# Mutating a nanobody against a bacterial thioesterase-like protein

The starting design was a 120-residue nanobody docked against a bacterial fluoroacetyl-CoA-specific thioesterase-like domain-containing protein. All structures and binding effects described here were computed, not measured.

Target sequence: MSTTNRIAPGLEGRLERVVDDRLITMHVGGRGVFATPAMIGLMEGASHKSVEDLLPEGHTTVGYEVHVRHLAPAAPGSTIVVTSRLTDVKGNKLYFDVACHQGELLLGSGTHKRAIVPADF

Starting nanobody: DVQLVESGGGLVQPGGSLRLSCAASGDLSIFNILGWYRQAPGKQRELVATIFDNGITFYADSVKGRFTISRDNAKNTVYLQMNSLRPEDTAVYYCNAINIQSRSPKDDYWGQGTLVTVSS

A model of the two together, with the target as the first chain:
Amino acid sequence: MSTTNRIAPGLEGRLERVVDDRLITMHVGGRGVFATPAMIGLMEGASHKSVEDLLPEGHTTVGYEVHVRHLAPAAPGSTIVVTSRLTDVKGNKLYFDVACHQGELLLGSGTHKRAIVPADF
Amino acid sequence: DVQLVESGGGLVQPGGSLRLSCAASGDLSIFNILGWYRQAPGKQRELVATIFDNGITFYADSVKGRFTISRDNAKNTVYLQMNSLRPEDTAVYYCNAINIQSRSPKDDYWGQGTLVTVSS
């Protein structure tokens, strides 16, 4: 089964970014590093984007849970890839595995939950 | 392949009630998301109410407290109970059913619509 055109387990999302000023934290001094909140935001973004065009008319998703560990740093200028994979659908709830890599290096991973809700709230 | 047929529309005075039905030609229980939409003349189609297979419902602000969506899988029917009707509720009402886990591309099932006219 190669199709992922419906909201079913196995549906994937992907975002690729270069770590720039918008994605770093300067808490550590120097030129900074890829920030945990930025990684989480991209994980949410990938998950949202993977389903948004497949939703019923007049609906969107909102995130309500993130369980993620940031396992390794990435320097400014690094290319990072965030992925999501839908693992379950229960009513209006969507469950994702999420990960972020720099090449083969795992930078972070975890789970994310979104709910299907009417748009214009 | 499933067909949806709405019924129960008609002319009603302000403050009246109508119950819309949407009968499915197949097993309604395979759909995760059922909804009622409406389109008034010259307006874009808008979502009125949604019911999910876990029983969670949502309503447009304009109909909250007045409209109730429900489903009866044994009868393969989804309903919209419309109370306290207002002239601005005048529209063609459509039911919609989706199995979001279906592998069939663009299989949004829509009925043909039923006209509701609320006239003073």

Numbering runs sequentially along each chain and follows no antibody scheme.

The binder's framework supplied Y37 and R45, which hydrogen-bonded and salt-bridged to target E57, and L47, which lay against target H59 and P118. In CDR2, T50 hydrogen-bonded to target H59, F52 covered target G91, N92 and I116, and F58 rested on target V117, P118 and F121. I33 in CDR1 and I98 in CDR3 met target P56, while I100 and Q101 made backbone hydrogen bonds with target I7.

## T50->Y, F52->I and I98->G

This variant scored far below the starting design and had no reliable pose. The mutations altered side chains facing target H59, the G91 loop and P56 all at once, so none can be blamed individually.

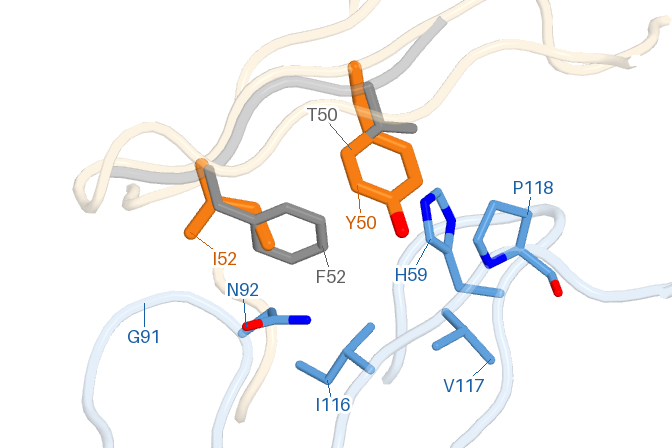
T50->Y and F52->I on the earlier pose near target H59, G91, N92 and I116, with old side chains gray, new ones orange and target residues blue. The close-ups each come from a single predicted structure, whose polar contacts are dashed; the description keeps to bonds found in a majority of the models.

## I100->V

This mutation was predicted to be strongly deleterious. Isoleucine had packed against target I7 and V89 while its backbone paired with I7. Valine, one carbon smaller, gave no dependable pose, suggesting that this arrangement of CDR3 needed the bulk.

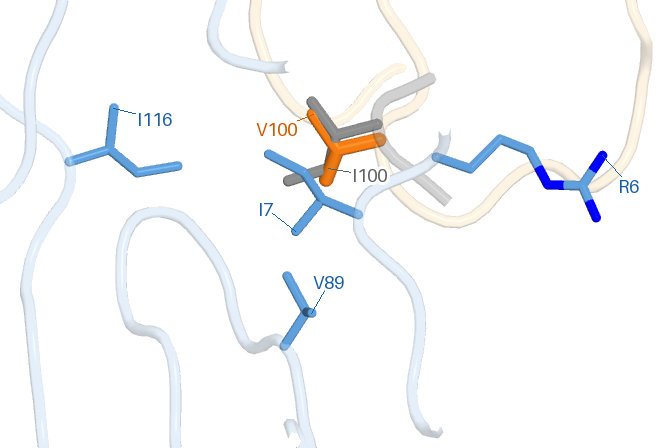
I100->V beside target R6, I7, V89 and I116.

## D53->L, R103->A and S104->W

The variant came out far behind in the prediction and could not be placed with confidence. Binder D53 had hydrogen-bonded to the backbone of target G91, which leucine's side chain cannot do. R103 and S104 had only grazed the target around R6. Their separate effects are unknown.

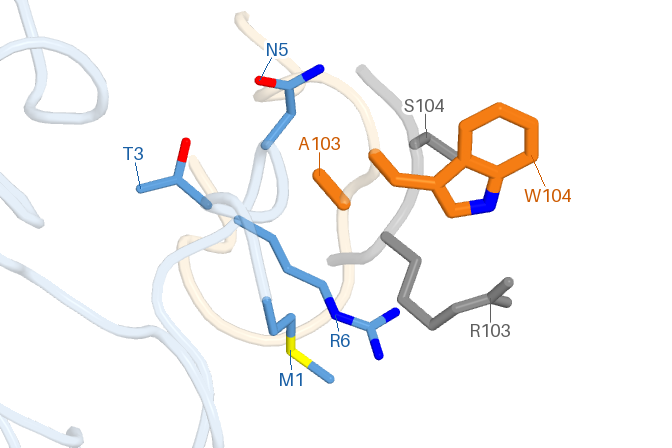
R103->A and S104->W near target T3, N5 and R6.

## I98->V

Valine scored above the starting design and was carried forward. Both side chains packed against target P56, so the contacts do not explain the gain. A smaller nonpolar group may simply have fitted the proline ring more comfortably.

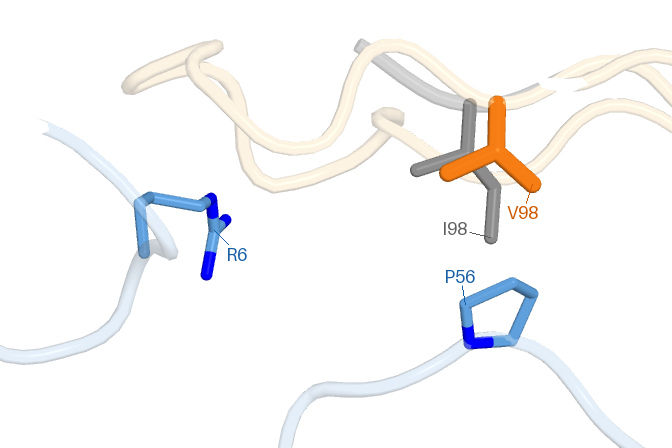
I98->V beside target R6 and P56.

## F52->V

This variant was expected to be a weaker binder than the best design so far. Phenylalanine had reached target N92 and I116, whereas valine touched G91 and N92. Binder N54 also lost target G91, although I100 gained target V89. The aromatic ring probably mattered for reaching hydrophobic I116.

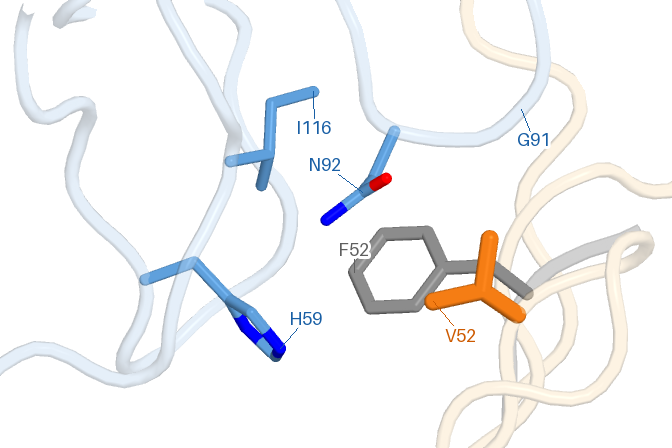
F52->V with target H59, G91, N92 and I116.

## S102->A

Alanine was predicted to destabilize the complex greatly, and no clear pose emerged. Binder S102 had hydrogen-bonded to target R6 through its backbone, which alanine retains, so that contact does not account for the result.

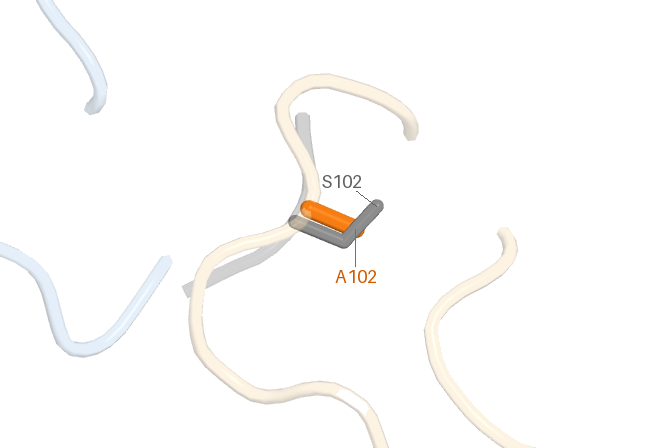
S102->A on the earlier pose, with no target residue close enough to draw.

## N54->F, S104->R and D107->A

Together these scored far below the best design so far. Binder F54 still touched target G91 but lacked asparagine's hydrogen bond to N92. S104's backbone hydrogen bond and D107's salt bridge, both to target R6, also disappeared. Any of these polar losses could have contributed.

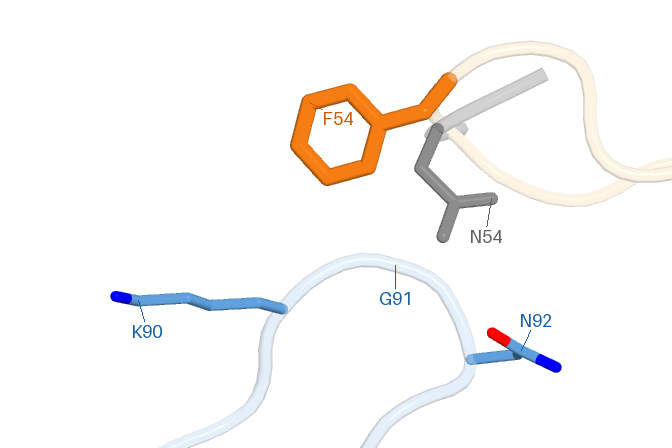
N54->F beside target K90, G91 and N92.

## I100->F

Phenylalanine was predicted to be neutral and was not kept. It preserved the backbone pairing and packing with target I7, and added contacts with P56 and I116. However, binder N54 and S102 lost their hydrogen bonds, and R103 approached the like-charged target R6. Gains and losses may have cancelled, with extra bulk tolerated better than valine's smaller size.

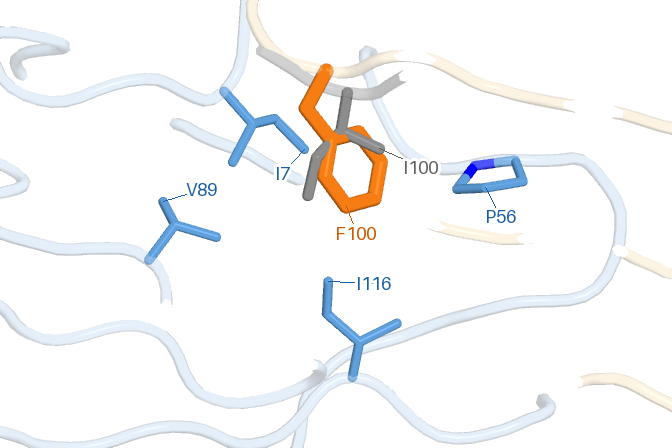
I100->F among target I7, P56, V89 and I116.

## T50->I

This variant came out far behind in the prediction, without a trustworthy pose. Threonine had hydrogen-bonded to target H59. Isoleucine is also beta-branched but is larger and has no hydroxyl, so the site probably favored a small polar partner for the histidine.

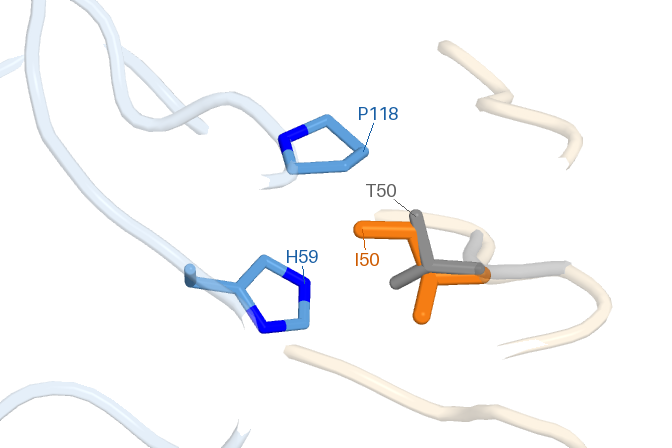
T50->I on the earlier pose, near target H59 and P118.

## R103->E

The charge reversal was predicted to be highly deleterious and left the pose uncertain. Binder R103 had only brushed target R6. Glutamate might seem a natural partner for that arginine, and the contacts offer no explanation for the drop.

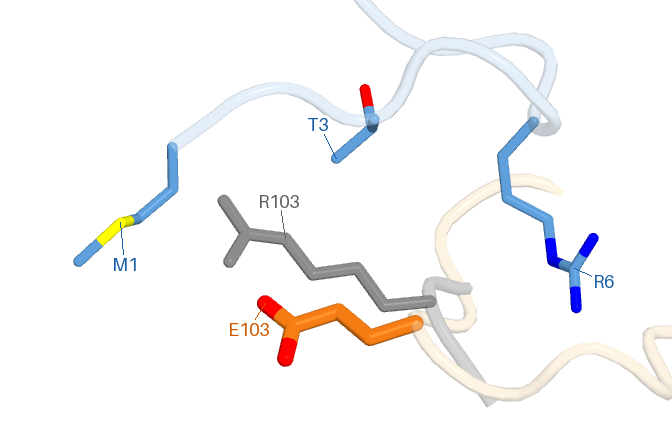
R103->E on the earlier pose, near target M1, T3 and R6.

## V98->P

Proline was predicted to stabilize the complex, and this variant became the best design so far. Valine had packed against target P56, whereas proline only skimmed P56 and R6, and the pose shifted. Binder T50 gained packing with target H59, I56 met target N92, and N99's backbone bonded to target R6. Meanwhile, I100 left target I7 and N54 lost its bond to target N92. Proline restricts the backbone, so the benefit may have come from reshaping CDR3.

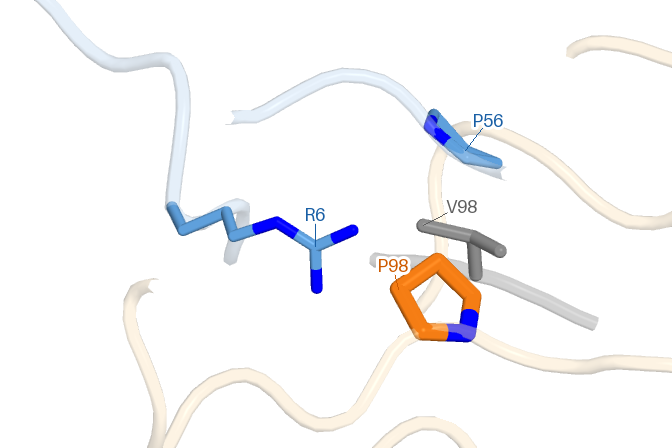
V98->P beside target R6 and P56.

## I33->F, F52->I and P105->R

This combination scored far below the best design so far, with no well-defined pose. Binder I33 had packed against target P56, F52 had covered target G91, N92 and I116, and P105 had lightly touched the target around P56. Losing the ring at 52 may have contributed, as with valine, but was not isolated here.

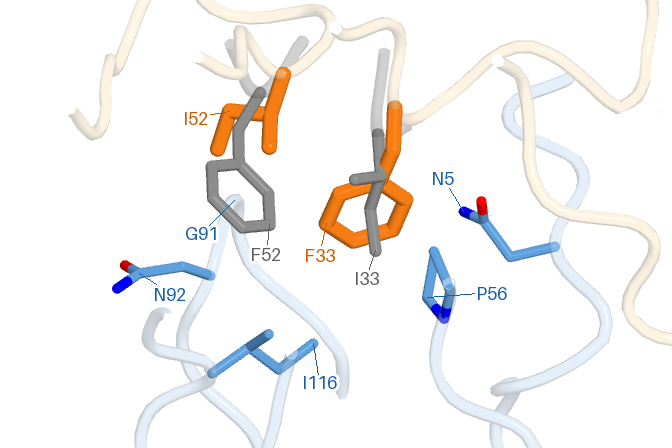
I33->F and F52->I on the earlier pose, near target P56, G91, N92 and I116.

## I30->K, F52->T and P98->D

A much weaker binder was expected from these mutations, and the model settled on no pose. Binder I30 had paired backbones with target T4. The variant also removed the ring facing target I116 and put a charge near target P56, leaving several possible causes.

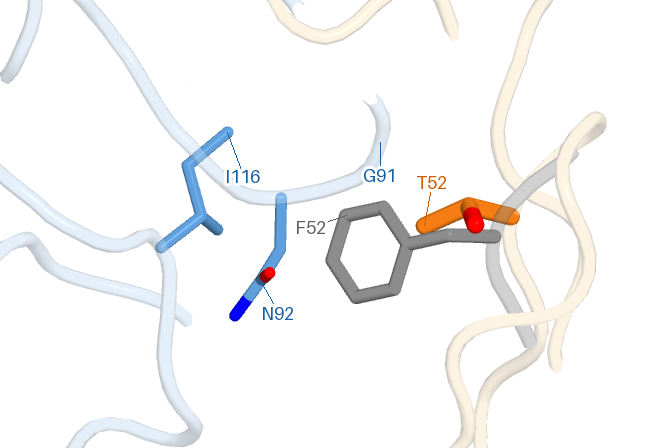
F52->T near target G91, N92 and I116.

## D108->R

Arginine came out behind in the prediction and was not kept. Aspartate had formed a salt bridge with target R6. In a shifted pose, arginine instead hydrogen-bonded to the backbone of target D53 and L55 and packed against P56. Binder N32 gained a bond to target I7 and P98 packed against target P56, but N99 and I100 lost contacts with target R6 and T4. The new contacts apparently did not repay those losses.

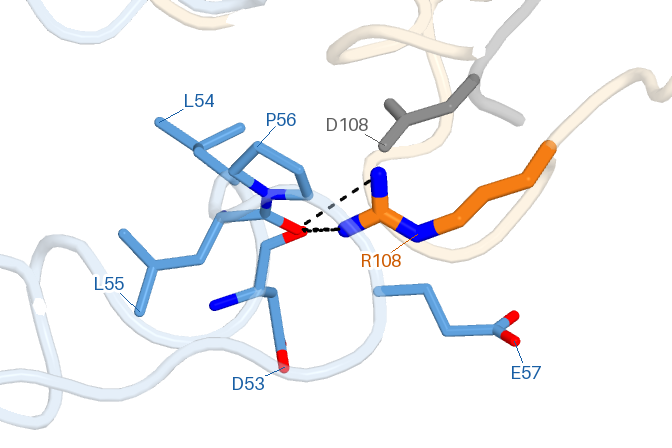
D108->R with the old binder laid onto the new pose, near target D53, L55 and P56.

## Y59->R

This variant scored level with the best design so far and was set aside. Neither side chain made lasting contact with the target, which probably explains the indifference.

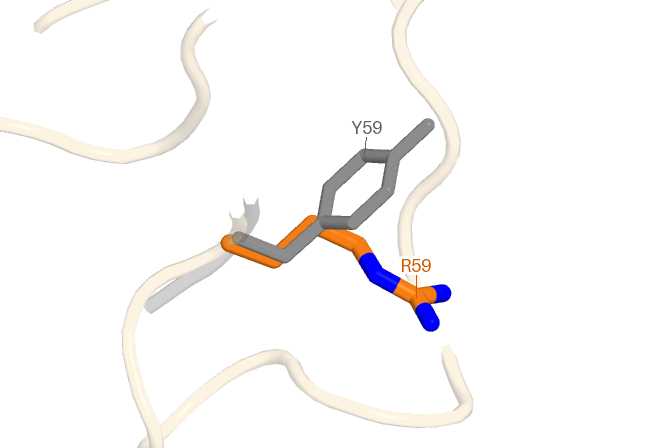
Y59->R, with no target residue near enough to be shown.

## I30->A, I56->F and S102->G

The three were jointly predicted to be deleterious. Binder A30 replaced backbone pairing with target T4 by packing against T4 and a backbone hydrogen bond to N5. Position 56 still met target N92, position 102 still grazed target R6, and P105 gained packing with target P56. These modest changes reveal no clear cause.

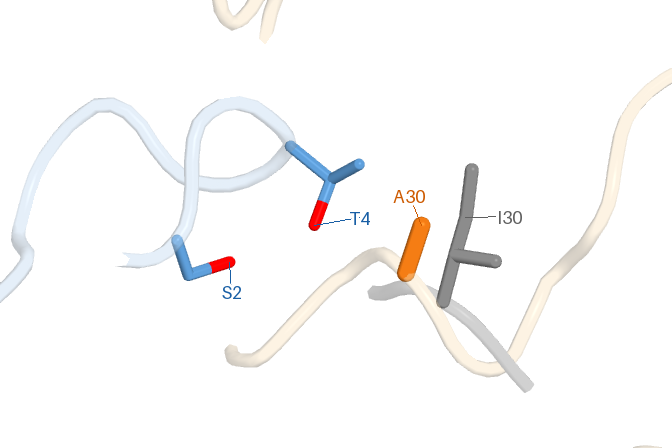
I30->A beside target S2 and T4.

## I30->N, I56->L and D108->R

This variant came out ahead in the prediction, and all three mutations were kept. Binder N30 gave up the pairing with target T4, and L56 maintained contact with target N92. R108 traded the salt bridge with target R6 for a hydrogen bond to L55's backbone and packing against P56.

The pose shifted, bringing binder S29, F31 and N32 onto target N5 and R6. Binder N99, I100 and F58 lost contacts with target R6, N5 and V117, respectively. Since D108->R alone had scored lower, the gain depended on one or both accompanying mutations, perhaps because CDR1 took over contacts around target R6.

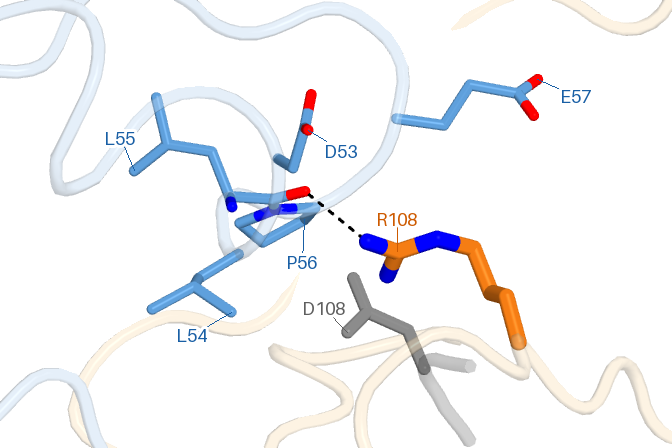
D108->R with the old binder laid onto the new pose, beside target L55, P56 and E57.

## The resulting design

The best design overall carried I30->N, I56->L, I98->P and D108->R. It was expected to be a far stronger binder than the starting design, and its interface was predicted with confidence.

Final nanobody: DVQLVESGGGLVQPGGSLRLSCAASGDLSNFNILGWYRQAPGKQRELVATIFDNGLTFYADSVKGRFTISRDNAKNTVYLQMNSLRPEDTAVYYCNAPNIQSRSPKDRYWGQGTLVTVSS

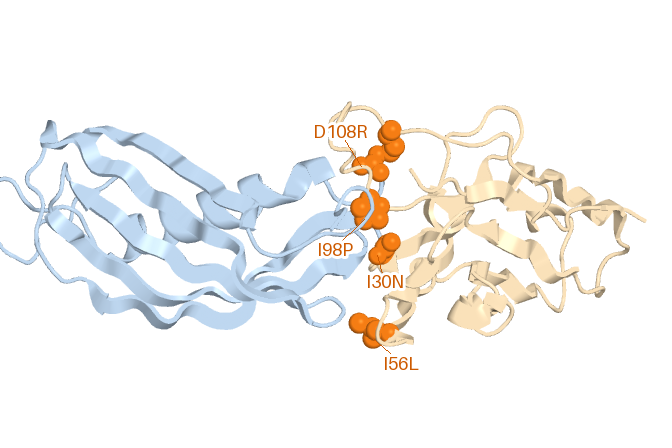
The whole final complex, with the target pale blue, the binder pale orange and side chains that differ from the start as orange spheres.

## What this target wants from a binder

The predictions favor a small hydroxyl-bearing residue at binder position 50 for target H59, and an aromatic ring at 52 spanning target G91, N92 and I116. Binder Y37 and R45 supplied polar partners for target E57, while L47 and F58 covered target P118 and F121. These four were never mutated, so only their modelled contacts support them.

Near target P56, the predictions favor a compact nonpolar residue at 98, with proline the best tried, alongside I33. Position 100 tolerated isoleucine or phenylalanine in the earlier pose. The target's N-terminal loop, T4 to I7, was held largely through backbone hydrogen bonds, ultimately from binder S29, N32, P98 and I100, with binder D53 salt-bridging to target R6. Arginine at 108 was favored only in combination with N30 and L56.

The predictions argue against replacing T50 with a larger hydrophobic residue, shrinking F52 or I100, and introducing S102->A or R103->E. Those last two show that even CDR3 side chains with little target contact can be costly to change.